# Redesigning a minibinder against a SAM-dependent methyltransferase-like protein

A phenylalanine on a target loop is the landmark of this site, which also takes in the edge of a strand and a largely hydrophobic helix face. The target is a SAM-dependent methyltransferase-like protein from Bacillales, possibly a single domain of it.

Target sequence: MFEEGVRAAEICYEFLKQGGHIRCGVPDAFFRDETYQKIVQIGGPGPKDHPAASHKIVHTYKTLTKMFETAGFEVVLLEYCDENGQFYYNEWDANDGVIFRSKRYDSRNKGDKLGFPSLIVDAIKR

Starting minibinder, 66 residues: RILELAIRMPGKNEKKAIARAKRLFRLMAKVMGVPPDDDEIFVSEVVYDEDDDTYIINVHIDLDDD

A model of the two together, with the target as the first chain:
């Protein structure tokens, strides 16, 4: 599973031209909310009947970073939870691409509320 | 929107950039346990940066409940 993720990232790395990058937004396994984790691990209300939906891989900032770095990307963390569930984010440049399920753009995350955060990274090919 | 990618794809050819972005998205989605059918991959935004000759392409799975 991890090796398959690295292989996919390596193919992406080779396929991108110099100067390309991927801004990637995924569910965050460190976010401490039982309902959230059920939705993201078991497919949620989306593609439950999809053949692979019952065994989704949910990343942390550590595992996602390792996957992209092993493939040759430089990784920058934009939004993530740490091991204690504490959420961090920055004001990433929207001109480099928007992730809509984010602290910045999702209405469920406005103000003091953090209802549906994502793990967001830039994987950069220099 | 279980998986969203915003890809900066250098190049001037819009059709090639979109096709390449979809291929990258399919690879990433497969290894995250959500392998999409072709009709589940959607490009929601394509922006061209003339200064850098780069397309910024947002790709996601449309099975996410809005």
């Amino acid at each position: 599973m991890f090796e398959e993720g690295v292989r996919a990232a390596e193919i992406c790395y080779e396929f991108l031209k110099q100067g390309g990058h991927i801004r990637c937004g995924v569910p965050d396994a460190f976010f401490r909310d039982e309902t959230y984790q059920k939705i993201v691990q078991i497919g949620g209300p989306g593609p439950k009947d999809h053949p692979a939906a019952s065994h989704k891989i949910v990343h942390t900032y550590k595992t996602l970073t390792k996957m992209f770095e092993t493939a040759g990307f430089e990784v920058v963390l934009l939004e993530y939870c740490d091991e204690n569930g504490q959420f961090y984010y920055n004001e990433w440049d929207a001109n480099d691409g928007v992730i809509f399920r984010s602290k910045r753009y999702d209405s469920r995350n406005k103000g003091d509320k953090l209802g549906f955060p994502s793990l967001i990274v830039d994987a950069i090919k220099r | 929107r279980i998986l969203e990618l915003a890809i900066r794809m250098p190049g001037k050819n819009e059709k090639k950039a979109i096709a390449r972005a979809k291929r990258l998205f399919r690879l990433m989605a497969k290894v995250m346990g959500v392998p999409p059918d072709d009709d589940e991959i959607f490009v929601s935004e394509v922006v061209y940066d003339e200064d850098d000759d780069t397309y910024i392409i947002n790709v996601h799975i449309d099975l996410d409940d809005d």

All structures and binding effects here are computed, and none has been measured.

The binder's first strand pairs with target H21 to G25, beside the loop that carries the landmark, F100. Its first helix lies against target A8, I11, C12 and F15. At each step a script makes one or more swaps in the parent, the best binder so far.

## Step 1: L5K

Binder L5, in the first strand, rests against target I22 and C24. With lysine there, the design ranks lower and the parent stays. No reliable pose emerges, so the reason is a guess: a charged side chain may be costly to bury on this nonpolar patch.

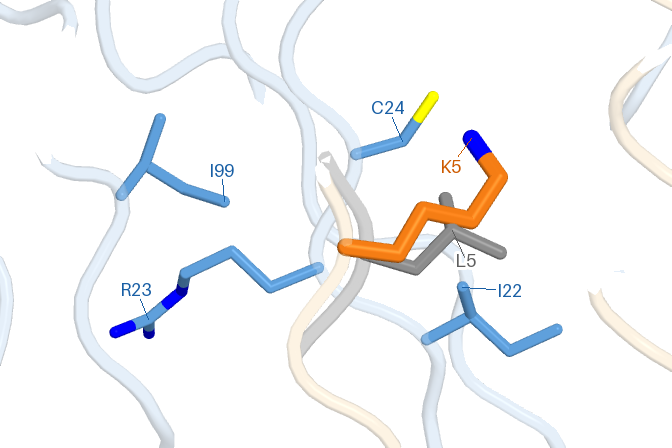
Binder swap L5K near target I22, C24 and I99, with the old side chain gray, the new one orange and target residues blue. Throughout, dashed lines are the polar contacts of just the one model drawn; some don't hold up in repeat predictions, and the text doesn't count them.

## Step 2: E4M and R8Y

In the first strand, binder E4 touches target I99 and F100 and hydrogen-bonds to the backbone of F100 and R101. Binder R8 contacts target H21 and N95 and forms a salt bridge with D96. The modelled interaction gets weaker, and both swaps are dropped. The binder cannot be placed with confidence. Losing polar anchors is a plausible cause, but either swap could be responsible.

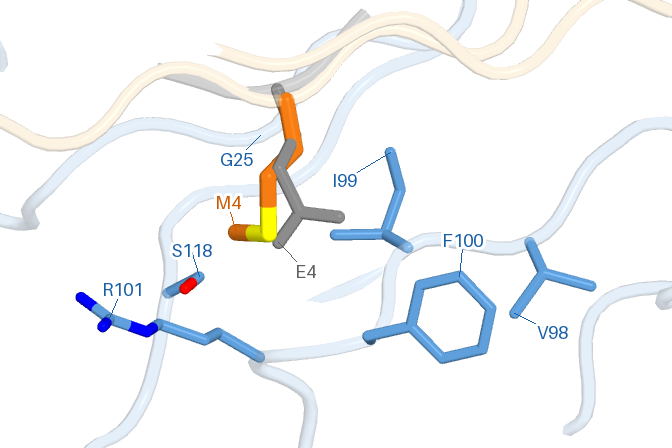
Binder swap E4M with target G25, I99, F100 and R101.

## Step 3: P35D

Binder P35, in the loop after the first helix, touches target A52. The ranking hardly moves, so the parent stays. The aspartate only grazes target P45, which suggests that the proline's contact contributes little.

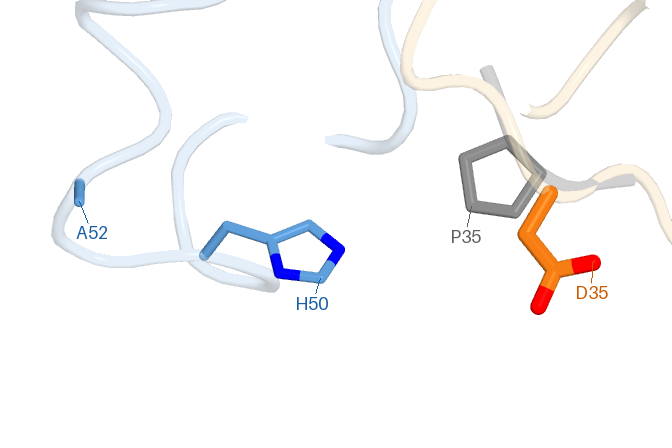
Binder swap P35D with target H50 and A52.

## Step 4: P36L

The next loop residue, binder P36, has no lasting contact with the target. The variant ranks about level with the parent and is set aside. Leucine finds no steady partner either, so its added hydrophobic surface apparently goes unused.

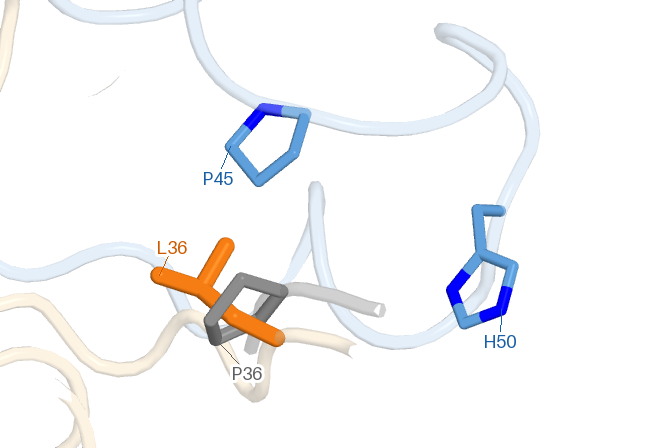
Binder swap P36L with target P45 and H50.

## Step 5: L27T and V31G

On the first helix, binder L27 lies against target I11 and C12, and binder V31 against target E4, G5 and A8. The result is a far better predicted binder and becomes the parent.

Binder T27 keeps the leucine's partners and adds target A8, while binder G31 makes a backbone hydrogen bond with target G5. Binder M28 now reaches target A8 and A9, although binder M32, V34 and P35 lose some contacts. Smaller side chains probably let the helices settle closer together. Since the swaps arrive as a pair, neither can take the credit alone.

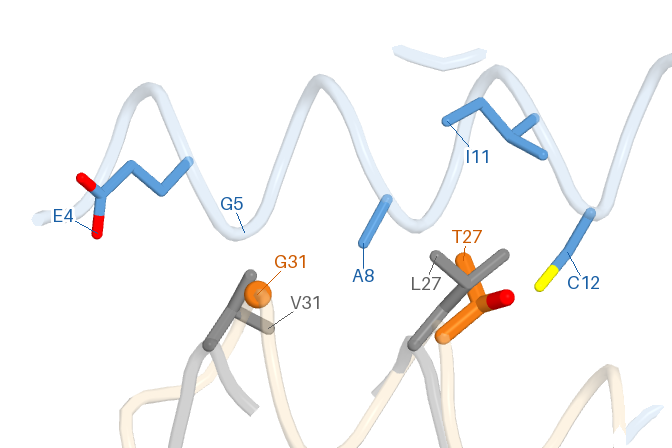
Binder swaps V31G and L27T with target E4, G5, A8, I11 and C12.

## Step 6: R20L

Earlier in the same helix, binder R20 leans on target F15. The modelled interaction is essentially unchanged, and arginine stays. Leucine only brushes that ring, while binder P10 gains contact with target G19 and G20 and binder N58 loses target F100. Such small changes may cancel.

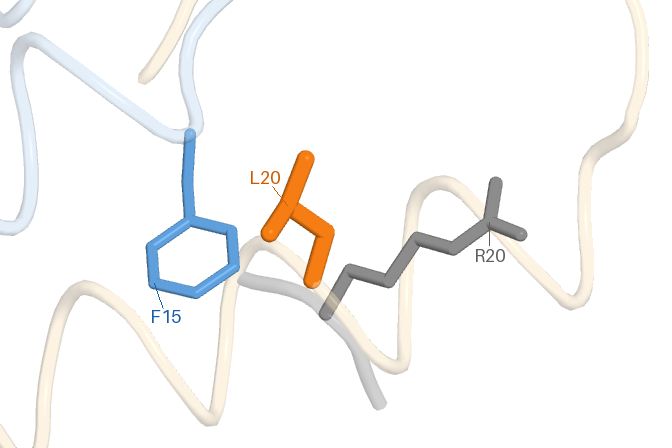
Binder swap R20L with target F15.

## Step 7: R1G

At the binder's N-terminus, R1 touches target F100 and hydrogen-bonds through its backbone to target R101. The design ranks higher, and G1 is carried forward. Glycine holds no steady contact, while further along the chain binder I7 regains target I22. The contacts do not clearly explain the gain. Removing a positive charge near target R101 may help.

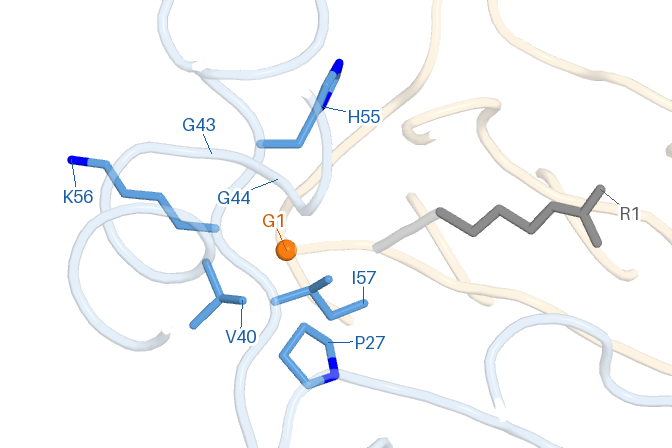
Binder swap R1G, with the old binder laid onto the new pose, and target P27, H55, K56 and I57.

## Step 8: L24M and I56L

Binder L24, on the helix, contacts target C12, F15 and L16. Binder I56, in the third strand, skims target N95, D96 and G97. The modelled interaction gets stronger, and both swaps enter the parent.

Binder M24 keeps the old partners and extends to target I22, while binder L56 settles against target D96 and G97. In exchange, binder I7 loses target I22 and binder R8 loses target H21. Flexible methionine may reach further between the target's helix and strand, and leucine's shape may suit the loop better. Their separate contributions are unknown.

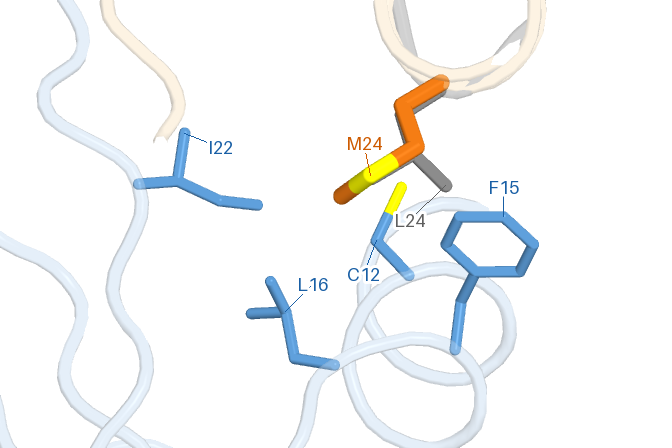
Binder swap L24M with target C12, F15, L16 and I22.

## Step 9: R23K and E45F

Binder R23, on the helix, has no steady target partner in this parent. Binder E45, in the second strand, touches target F100. Predicted binding holds about even, and neither swap is kept. Binder K23 stays unengaged, while F45 meets both V98 and F100 of the target. The contacts leave it unclear why this extra packing brings no gain.

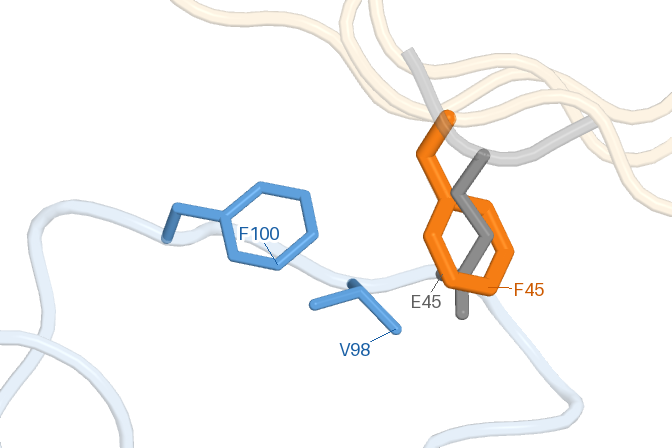
Binder swap E45F with target V98 and F100.

## Step 10: E4L and L5F

Binder E4 hydrogen-bonds to the backbone of target F100 and R101, and its neighbour L5 covers target I22 and C24. Together the swaps give a poorer predicted binder, which is discarded.

Binder L4 still pairs with target G25 through its backbone, but its side chain cannot form the hydrogen bonds to the loop. Binder F5 keeps the leucine's partners, while binder T27 loses target C12 and binder N58 loses target F100. The missing hydrogen bonds are a likely cost, and the bulkier ring may also disturb the fit.

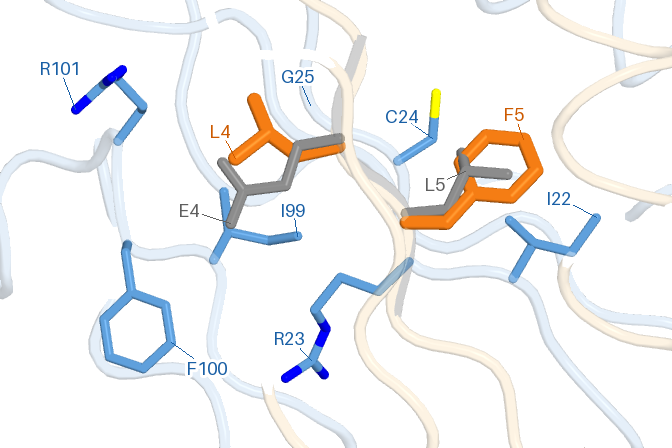
Binder swaps E4L and L5F with target I22, C24, G25, I99, F100 and R101.

## Step 11: L3Q and R8N

In the first strand, binder L3 lightly touches target C24, G25 and V26, and binder R8 hydrogen-bonds to the backbone of target N95. This design ranks lower, so the parent stands.

Binder Q3 pairs with target G25 and touches P27, and binder N8 hydrogen-bonds with target H21. However, the pose shifts: binder M24 loses target L16 and I22, and binder T27 loses target I11. The new bonds along the strand seem not to repay the lost helix packing.

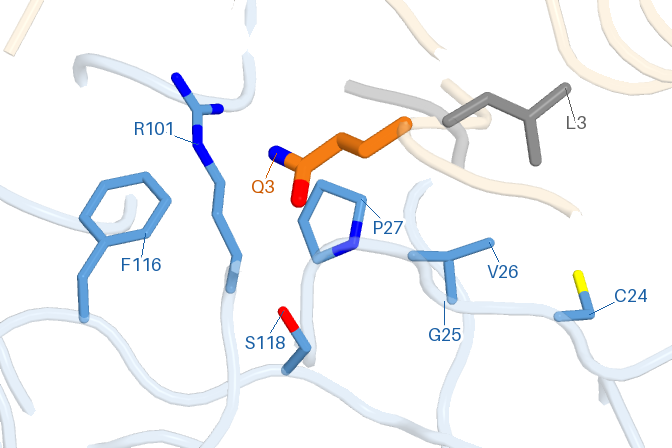
Binder swap L3Q with target C24, G25, V26 and P27.

## Step 12: R20L

This swap returns on the current parent, where binder R20 still rests on target F15. It makes no appreciable difference to the ranking and is not adopted. Leucine has no steady target contact here, so the arginine's contact with the ring looks dispensable.

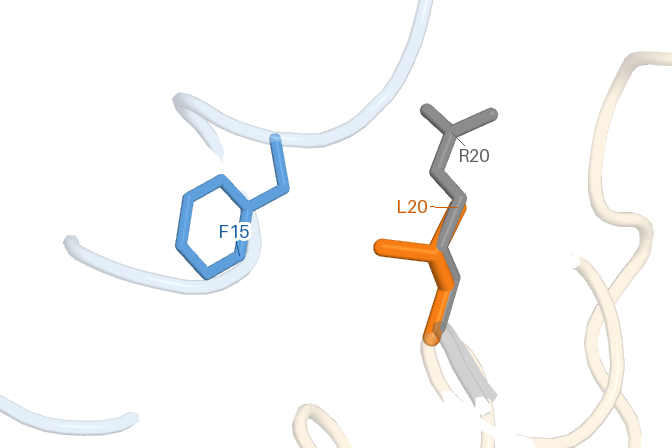
Binder swap R20L beside target F15.

## Step 13: L5K and M24L

Binder L5 contacts target I22 and C24, while binder M24 spans target C12, F15, L16 and I22. The modelled interaction gets far weaker, and the parent is retained.

Binder K5 sits on the same nonpolar patch, and binder L24 reaches only target C12 and F15. Burying lysine is probably costly, in keeping with step 1, and the reduced packing at position 24 may add to the loss.

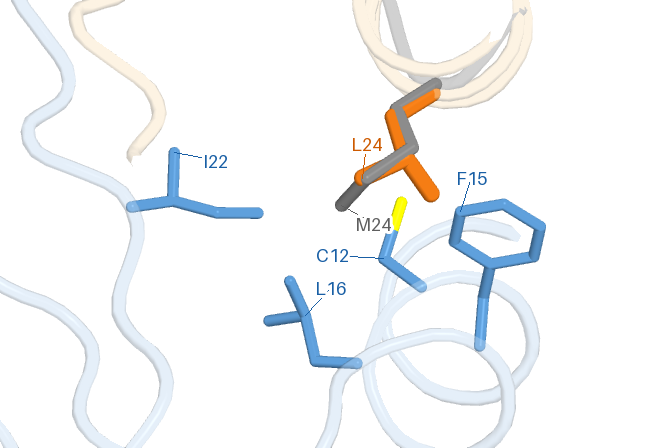
Binder swap M24L with target C12, F15, L16 and I22.

## Step 14: L5V and L56V

Binder L5 lies on target I22 and C24, and binder L56 on target D96 and G97. With valine at both positions, the design ranks lower and is dropped. Binder V5 keeps the same partners, but V56 only skims the target loop, as isoleucine did. Both valine and isoleucine branch next to the backbone, which may fit position 56 less well. Valine may also fill the space at position 5 less completely.

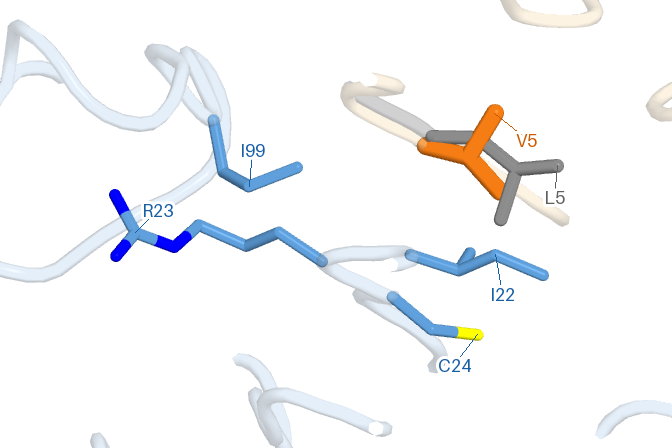
Binder swap L5V with target I22, R23, C24 and I99.

## Step 15: R23K

Binder R23, with no persistent target contact, is now swapped alone. The variant is neither a better nor a poorer predicted binder, and arginine remains. Lysine keeps the charge and likewise finds no partner, so the target presumably sees little difference.

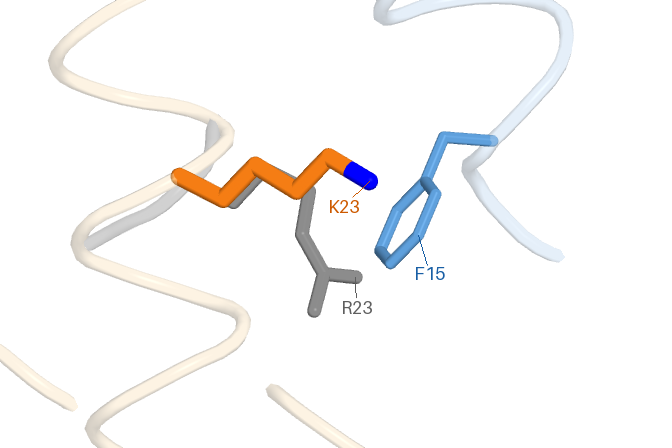
Binder swap R23K with target F15.

## Step 16: L3A and E4R

Binder L3 grazes target C24 to V26, while binder E4 holds the backbone of target F100 and R101. The design ranks far lower, and neither swap survives.

Binder A3 and R4 both make backbone hydrogen bonds with target G25, and R4 still touches target I99, but the bonds to the loop and the packing against target F100 are gone. Arginine cannot accept hydrogen bonds from backbone amides as glutamate does, and it may be repelled by target R101. Trimming binder L3 could contribute too.

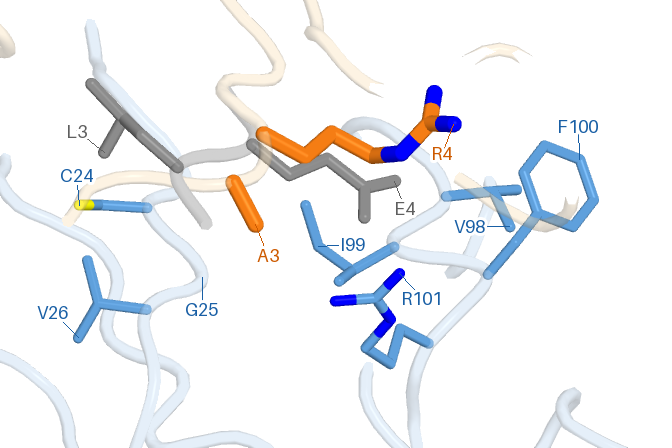
Binder swaps E4R and L3A with target G25, I99, F100 and R101.

## Step 17: I2V and R23K

Binder I2, at the start of the first strand, touches target I57, while binder R23 has no steady partner. The modelled interaction stays much the same, and the parent is kept. Binder V2 only brushes target G25 to P27, and binder K23 remains unengaged. The isoleucine's contact therefore appears minor.

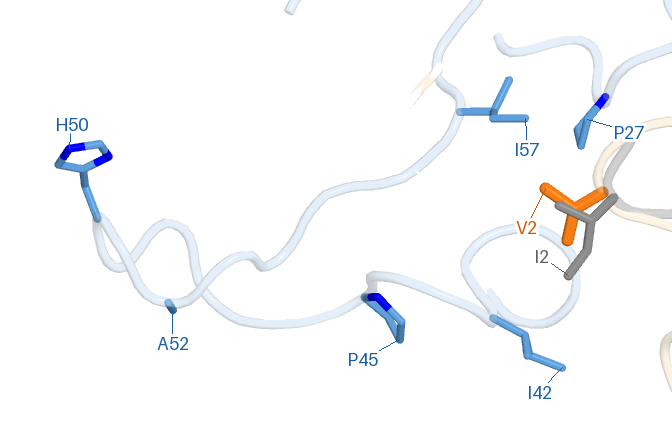
Binder swap I2V with target P27 and I57.

## The final design and what the target wants

The best design is the parent made in step 8. It carries R1G, L24M, L27T, V31G and I56L, ranks far higher than the start, and has a confidently predicted interface.

Final sequence: GILELAIRMPGKNEKKAIARAKRMFRTMAKGMGVPPDDDEIFVSEVVYDEDDDTYLINVHIDLDDD

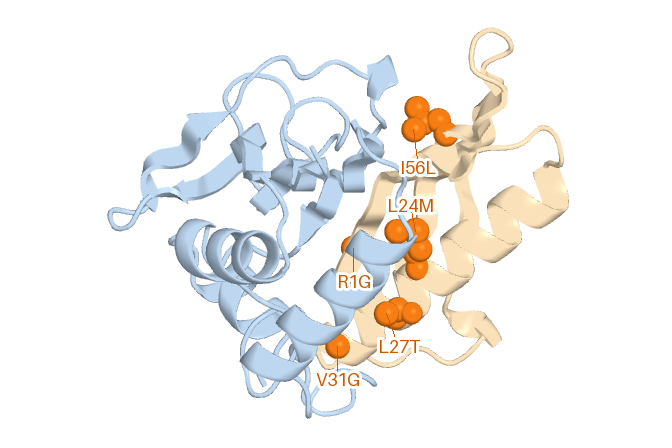
The final complex, with the target pale blue, the binder pale orange and side chains that differ from the start as orange spheres.

The predictions favor a binder strand that pairs with target R23 and G25. On it, they favor glutamate at position 4, bonding to the backbone of target F100 and R101, and leucine at position 5, covering target I22 and C24. Every design that replaces either ranks lower, although only L5K is tested alone.

On the binder helix, they favor a long, flexible hydrophobic side chain at 24, with small residues at 27 and 31 around M28, which lies against the target helix. Leucine at binder 56 suits target D96 and G97. These preferences come from paired swaps, whereas glycine at position 1 is favored on its own.

Binder positions 2, 20, 23, 35, 36 and 45 tolerate the swaps tried without predicted gain. The predictions argue against losing the carboxylate at 4, placing a positive charge at 5, or trading helix packing for extra hydrogen bonds along the strand.